Fitting a nanobody to a helical face of a RelE/StbE toxin

A protein surface that mixes greasy and charged side chains asks two things of a binder: cover the hydrocarbon closely, and leave the nearby charges with either water or a partner. That was the problem on this mostly helical face of a RelE/StbE family addiction module toxin from an unclassified Parcubacteria group organism. All structures here were computed, and every change in binding is a prediction rather than a measurement.

Target sequence: MASVKWSEDALKDLGRIDFVIAERIAAKVTWLEENFADIVPEKLHRDLSGLYKLRVGDYRVEYSVRGDFIIIEAVGHRRDIYRS

Starting nanobody: QVQLQESGGGLVQAGDSLRLSCAASGRTDGPYVMGWFRQAPGKEREFVAASYFRARYADSVKGRFTISRNNAKNTVYLQMNSLKPEDTAVYYCVAGLLVGIRDPRDPSEYDYWGQGTQVTVSS

Modelled complex:
Amino acid sequence: MASVKWSEDALKDLGRIDFVIAERIAAKVTWLEENFADIVPEKLHRDLSGLYKLRVGDYRVEYSVRGDFIIIEAVGHRRDIYRS
Amino acid sequence: QVQLQESGGGLVQAGDSLRLSCAASGRTDGPYVMGWFRQAPGKEREFVAASYFRARYADSVKGRFTISRNNAKNTVYLQMNSLKPEDTAVYYCVAGLLVGIRDPRDPSEYDYWGQGTQVTVSS
């Protein structure tokens, strides 16, 4: 069963987001953890940096997969100019 | 290092109300769930309430206690109405990293605990 780990950078990102929205993001990441075994690995889409994406409303969660771990690398708003 | 400062405890009579406050300060590595546990003499620590998605309550306090949170002040409040002698305990403010909490009722999931504030309800 896959286990989620949050990087220091992702936690800092999450701390800058409104708390109610941060709760929704955390809930969706928990959903990803619980349902990861049902996702067909060859269907996962990675960007040029080798990261997978999970969308939560106007936010996105970038993660990597390493063995049985899902590493949350960053969280950002789609219109964040530092992230576009 | 999160530091928790509780206030608002005291001695009251059955049927009275009290409001507990807890302010969090210090460095944070992400958003924190905040809540309250209590411990009566000779008993284990007992979950009271937590601000985790929706307010969560122990069955023994539902309808009488209300938890609320001011995120701008990093402060959580516990409004305790219709107090009973059974509510007599030391009340502890708690905080745990949002992403690390799976069961807000489990005291082991909270990294930070206040010193506690005494609430005594006399007959």

Numbering runs sequentially along each chain, with no antibody scheme, and all replacements were in the nanobody. At the start, its CDR1 Pro31 lay against target Leu14, Gly15 and Phe19, with framework Arg69 and Asn71 also on Phe19. CDR2 supplied Phe53, and CDR3 supplied Leu97, Leu98, Val99 and Arg102.

The first round, R102N, was predicted to diminish binding sharply. Arg102 had formed a salt bridge with target Glu33, and the variant could not be placed reliably. Asparagine is short and neutral, so it presumably could not stand in for that ion pair.

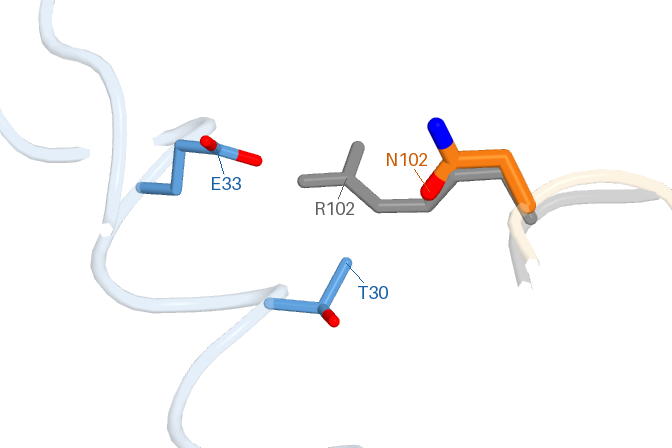
R102N overlaid on the earlier pose near target Thr30 and Glu33, with the old side chain gray, the new one orange and target residues blue. Throughout, dashed lines are the polar contacts of just the one model drawn; the text counts only contacts that most of the models share.

P31T/Y52Q left the nanobody less likely to bind, by the model. Pro31 had fitted against target Leu14, Gly15 and Phe19, while CDR2 Tyr52 only grazed Glu23. The new binding position was uncertain. Threonine gives up proline's rigid ring and brings a hydroxyl to a nonpolar patch, though either replacement could have been responsible.

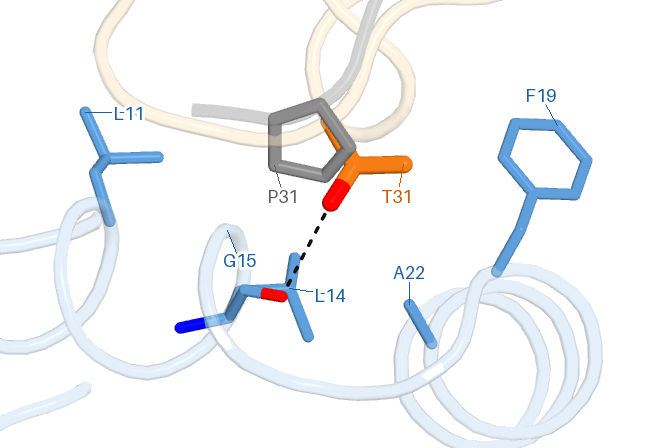
P31T with target Leu11, Leu14, Gly15, Phe19 and Ala22.

With L97Y/R102K, predicted binding again diminished. Leu97 had rested on target Leu11, and no dependable complex emerged with the larger tyrosine. Lysine kept the charge facing Glu33 but lacks arginine's reach and forked hydrogen-bonding tip. The two effects could not be separated.

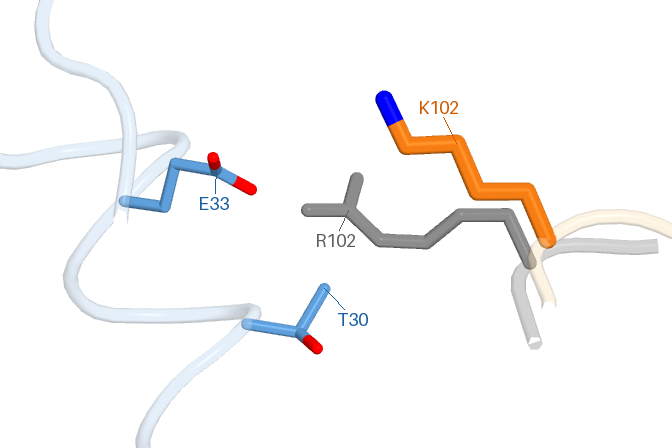
R102K beside target Thr30 and Glu33.

D29K/V99I made binding far less likely, by the model. CDR1 Asp29 had only brushed target Leu11 and Lys12, whereas Val99 sat against Trp6 and Leu11. The variant found no settled position. Lysine might have been repelled by Lys12, or isoleucine's extra carbon might have crowded the contact.

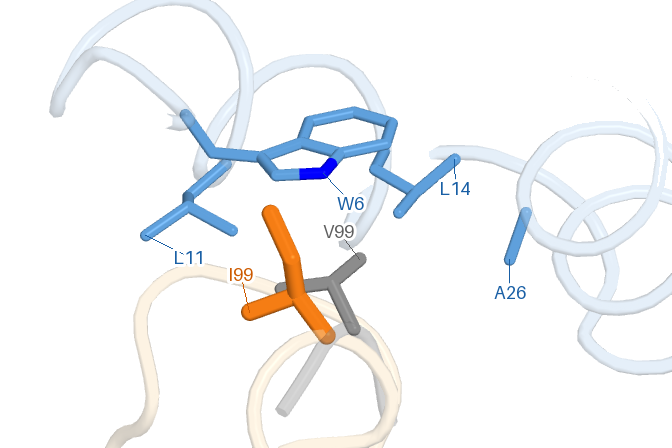
V99I overlaid on the earlier pose, with target Trp6, Leu11, Leu14 and Ala26.

D29Q alone was predicted to boost binding. The glutamine made only a glancing contact with target Leu11 and none with Lys12, so the contacts did not explain the gain. A neutral side chain may simply have suited this edge better than a charged one. This became the working design.

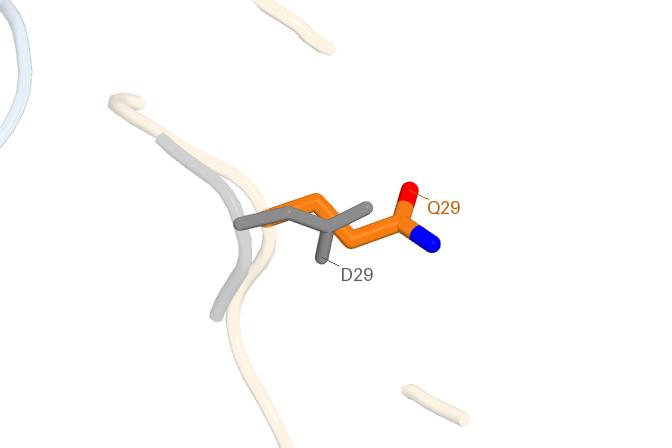
D29Q, with no target residue close enough to be drawn.

Next came Y52F, which lowered the modelled likelihood of binding. Both rings barely reached target Glu23. Since only a hydroxyl was removed, that group may have helped shape the loop or its polar surroundings, but the contacts gave no clear reason.

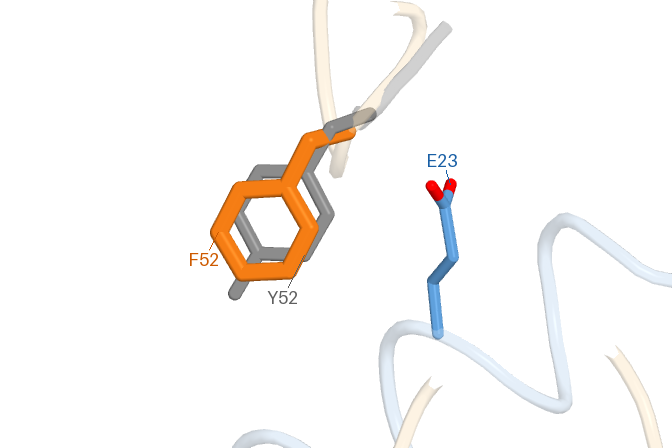
Y52F near target Glu23.

R102S was predicted to diminish binding severely. In the working design, Arg102 lay along target Thr30 as well as pairing with Glu33, and the serine variant had no trustworthy placement. As with asparagine, a short neutral residue apparently could not do the job of a long cationic one.

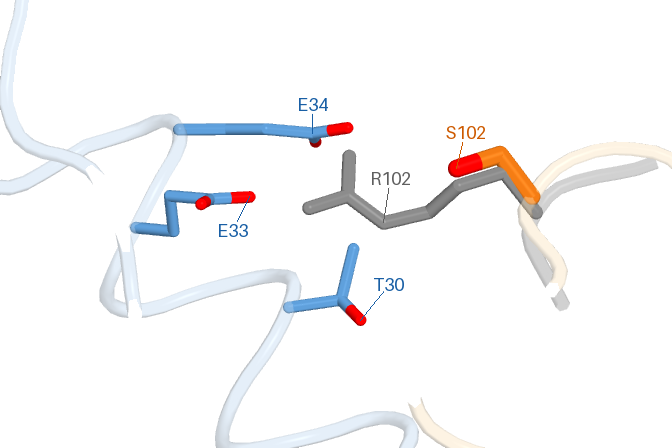
R102S overlaid on the earlier pose, with target Thr30, Glu33 and Glu34.

The F53L/V99A variant was less likely to bind, by the model. Phe53 had leaned on target Glu23 and made a backbone hydrogen bond to it. Leucine touched Glu23 and Ala27 but lost that bond. Ala99 kept contact with Trp6 and gained a backbone hydrogen bond there, yet no longer reached Leu11. The new contacts evidently did not repay the losses.

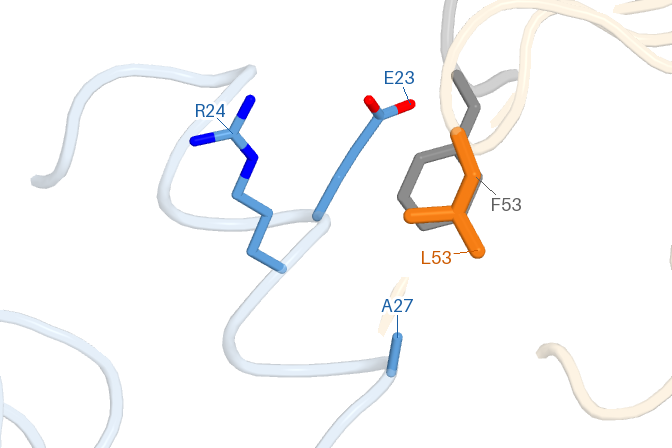
F53L with target Glu23, Arg24 and Ala27.

Y32I/Y52H also diminished predicted binding. CDR1 position 32 skimmed target Phe19 before and after, and position 52 did the same with Glu23. These contacts explained little, though the tyrosines may have been supporting their own loops.

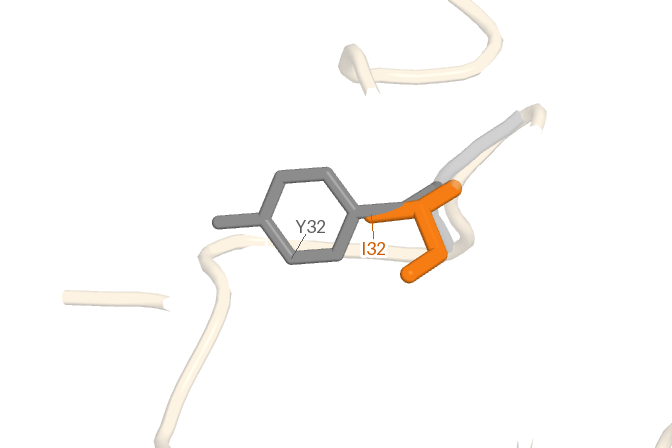
Y32I, with no target residue near enough to show.

For P31L/S51T, the model made binding much less likely. Pro31 had covered the patch around target Gly15, and CDR2 Ser51 had been just within reach of Phe19 and Glu23. The variant's placement was unresolved. Leucine is nonpolar too, so any fault at position 31 probably lay in bulk or backbone shape, although the added methyl at 51 could also have interfered.

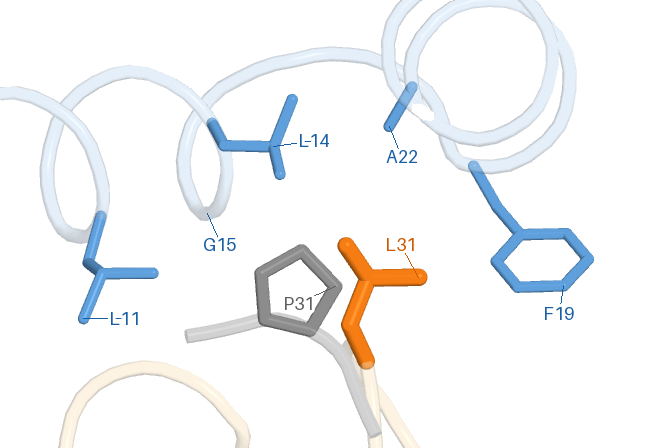
P31L among target Leu11, Leu14, Gly15, Phe19 and Ala22.

G30S/F53L brought a steep drop in predicted binding. CDR1 Gly30 had hardly met target Leu11, and Phe53 had held Glu23. With no reliable structure to inspect, both a polar serine beside Leu11 and the loss of the aromatic ring remained plausible causes.

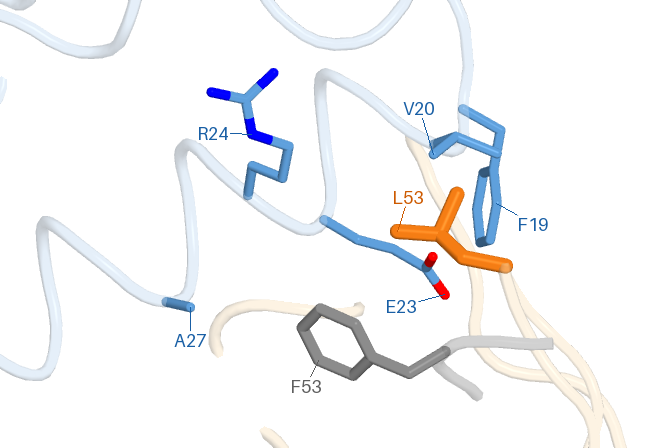
F53L overlaid on the earlier pose, with target Phe19, Val20, Glu23, Arg24 and Ala27.

Y32Q/Y52K was likewise predicted to diminish binding greatly. The tyrosines had made only marginal contact with target Phe19 and Glu23, yet the model could not dock the variant convincingly. A lysine near Glu23 looks attractive on paper, but any benefit failed to offset losing both rings.

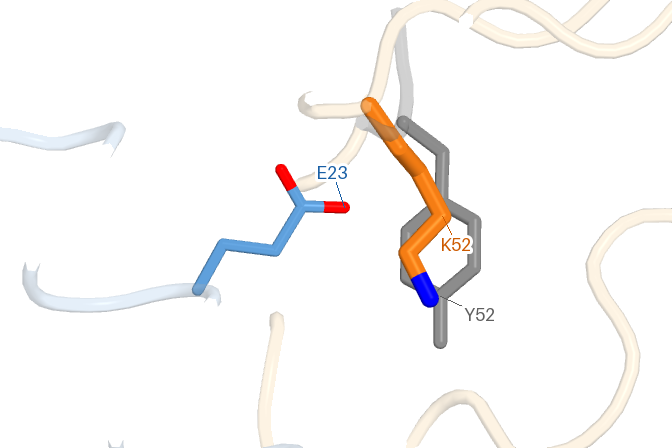
Y52K near target Glu23.

After F53N/V99L, the nanobody was far less likely to bind, by the model, and its position became uncertain. Asparagine removed the broad ring that had lain against target Glu23. Leucine stayed hydrophobic but moved the branch point of the side chain facing Trp6 and Leu11. Either could have spoiled the fit.

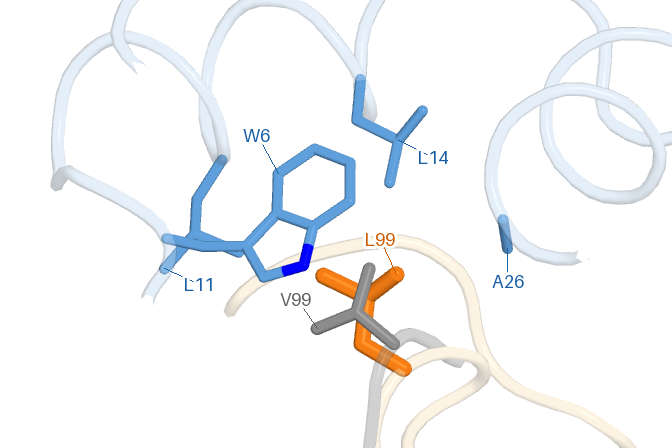
V99L with target Trp6, Leu11, Leu14 and Ala26.

L98F/V99Y was predicted to diminish binding heavily. Leu98 had nestled against target Ala22, Glu23 and Ala26, next to Val99 on Trp6 and Leu11. No credible complex resulted, which suggests too little room for two neighboring aromatic rings.

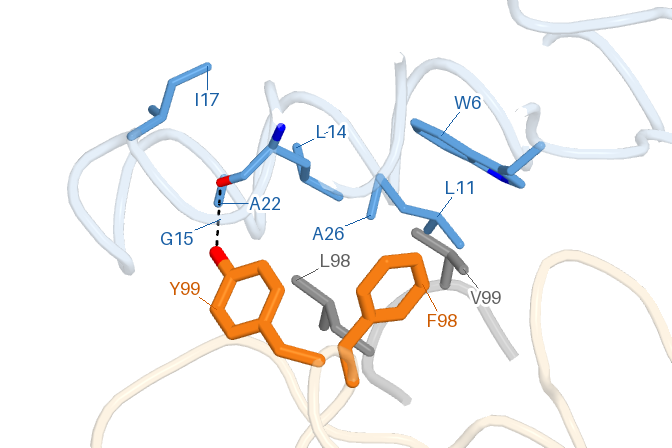
L98F/V99Y with target Trp6, Leu11, Leu14, Ala22 and Ala26 among the residues drawn.

G30V/E109N was predicted to boost binding greatly. Where glycine had scarcely touched target Leu11, Val30 pressed against Leu11 and Lys12, and nearby CDR1 Arg27 gained a salt bridge to target Glu8. CDR3 position 109 had no lasting target contact in either form. Valine plausibly filled a gap and steadied the loop, but removing the charge at 109 may also have helped. Both replacements joined the working design.

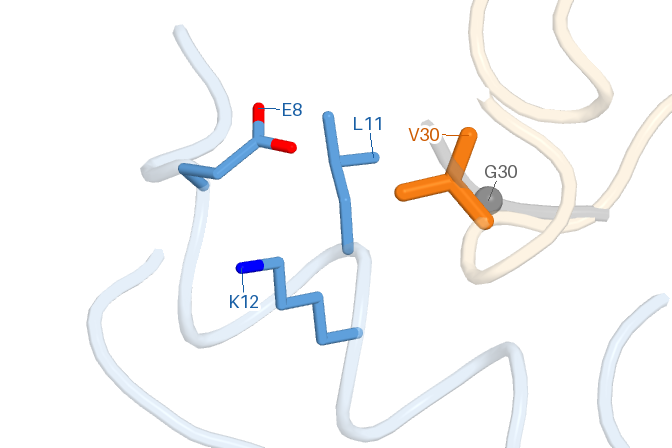
G30V with target Glu8, Leu11 and Lys12.

A55S/R56K made binding more likely still, by the model. Neither CDR2 position held a steady contact with the target before or after, so the gain was presumably indirect and could not be assigned to either one. Both were carried forward.

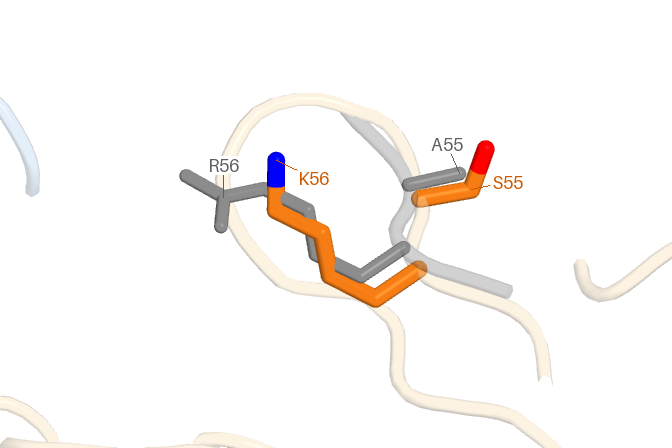
A55S/R56K, with no target residue close enough to appear.

V30G/F53L was predicted to diminish binding markedly. Glycine fell back to a faint contact with target Leu11, and Leu53 touched Glu23 without the backbone hydrogen bond. The salt bridge from Arg27 to target Glu8 also vanished, as did a contact between Leu98 and target Phe19. This fitted the idea that Val30 helped position CDR1, although F53L prevented a clean test.

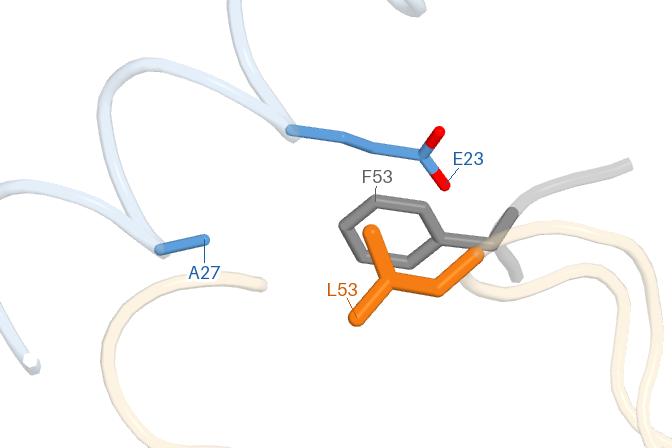
F53L beside target Glu23 and Ala27.

The best design overall therefore carried D29Q/G30V/A55S/R56K/E109N. By the model, it was far more likely to bind than the starting nanobody, and its interface was confidently predicted.

Final nanobody: QVQLQESGGGLVQAGDSLRLSCAASGRTQVPYVMGWFRQAPGKEREFVAASYFRSKYADSVKGRFTISRNNAKNTVYLQMNSLKPEDTAVYYCVAGLLVGIRDPRDPSNYDYWGQGTQVTVSS

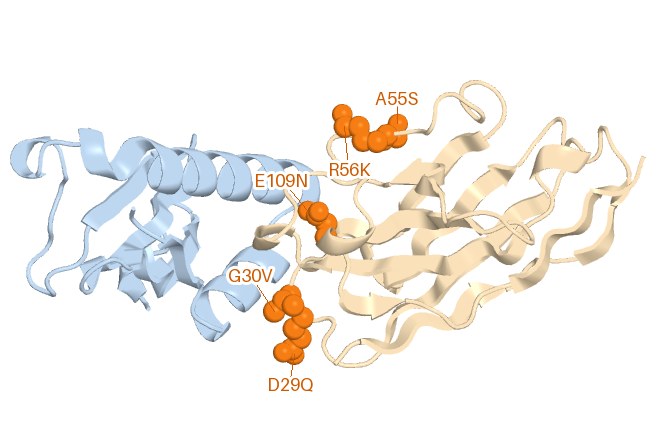
The final complex, with the target pale blue, the nanobody pale orange and side chains that differ from the start as orange spheres.

For this target, the predictions favored a close-fitting nonpolar center with an arginine at each flank. In the center, binder Pro31 covered target Leu14, Gly15 and Phe19, Leu98 met Phe19, Ala22, Glu23 and Ala26, and Val99 met Trp6 and Leu11. Framework Arg69 also lay on Phe19, and Phe53 provided a ring and a backbone hydrogen bond at Glu23. On the flanks, Arg27 paired with target Glu8 and Arg102 with Glu33. Toward target Leu11 and Lys12, the model preferred a compact hydrophobe at 30 and a neutral glutamine at 29, which in the final design rested on Lys12.

The predictions argued most directly against a short neutral residue at 102 and against removing the hydroxyl of Tyr52, slight as its contact was. They also disfavored enlarging 97, 98 or 99, shrinking 99, and replacing Pro31, Tyr32 or Phe53, though those warnings are less certain because they all came from paired replacements.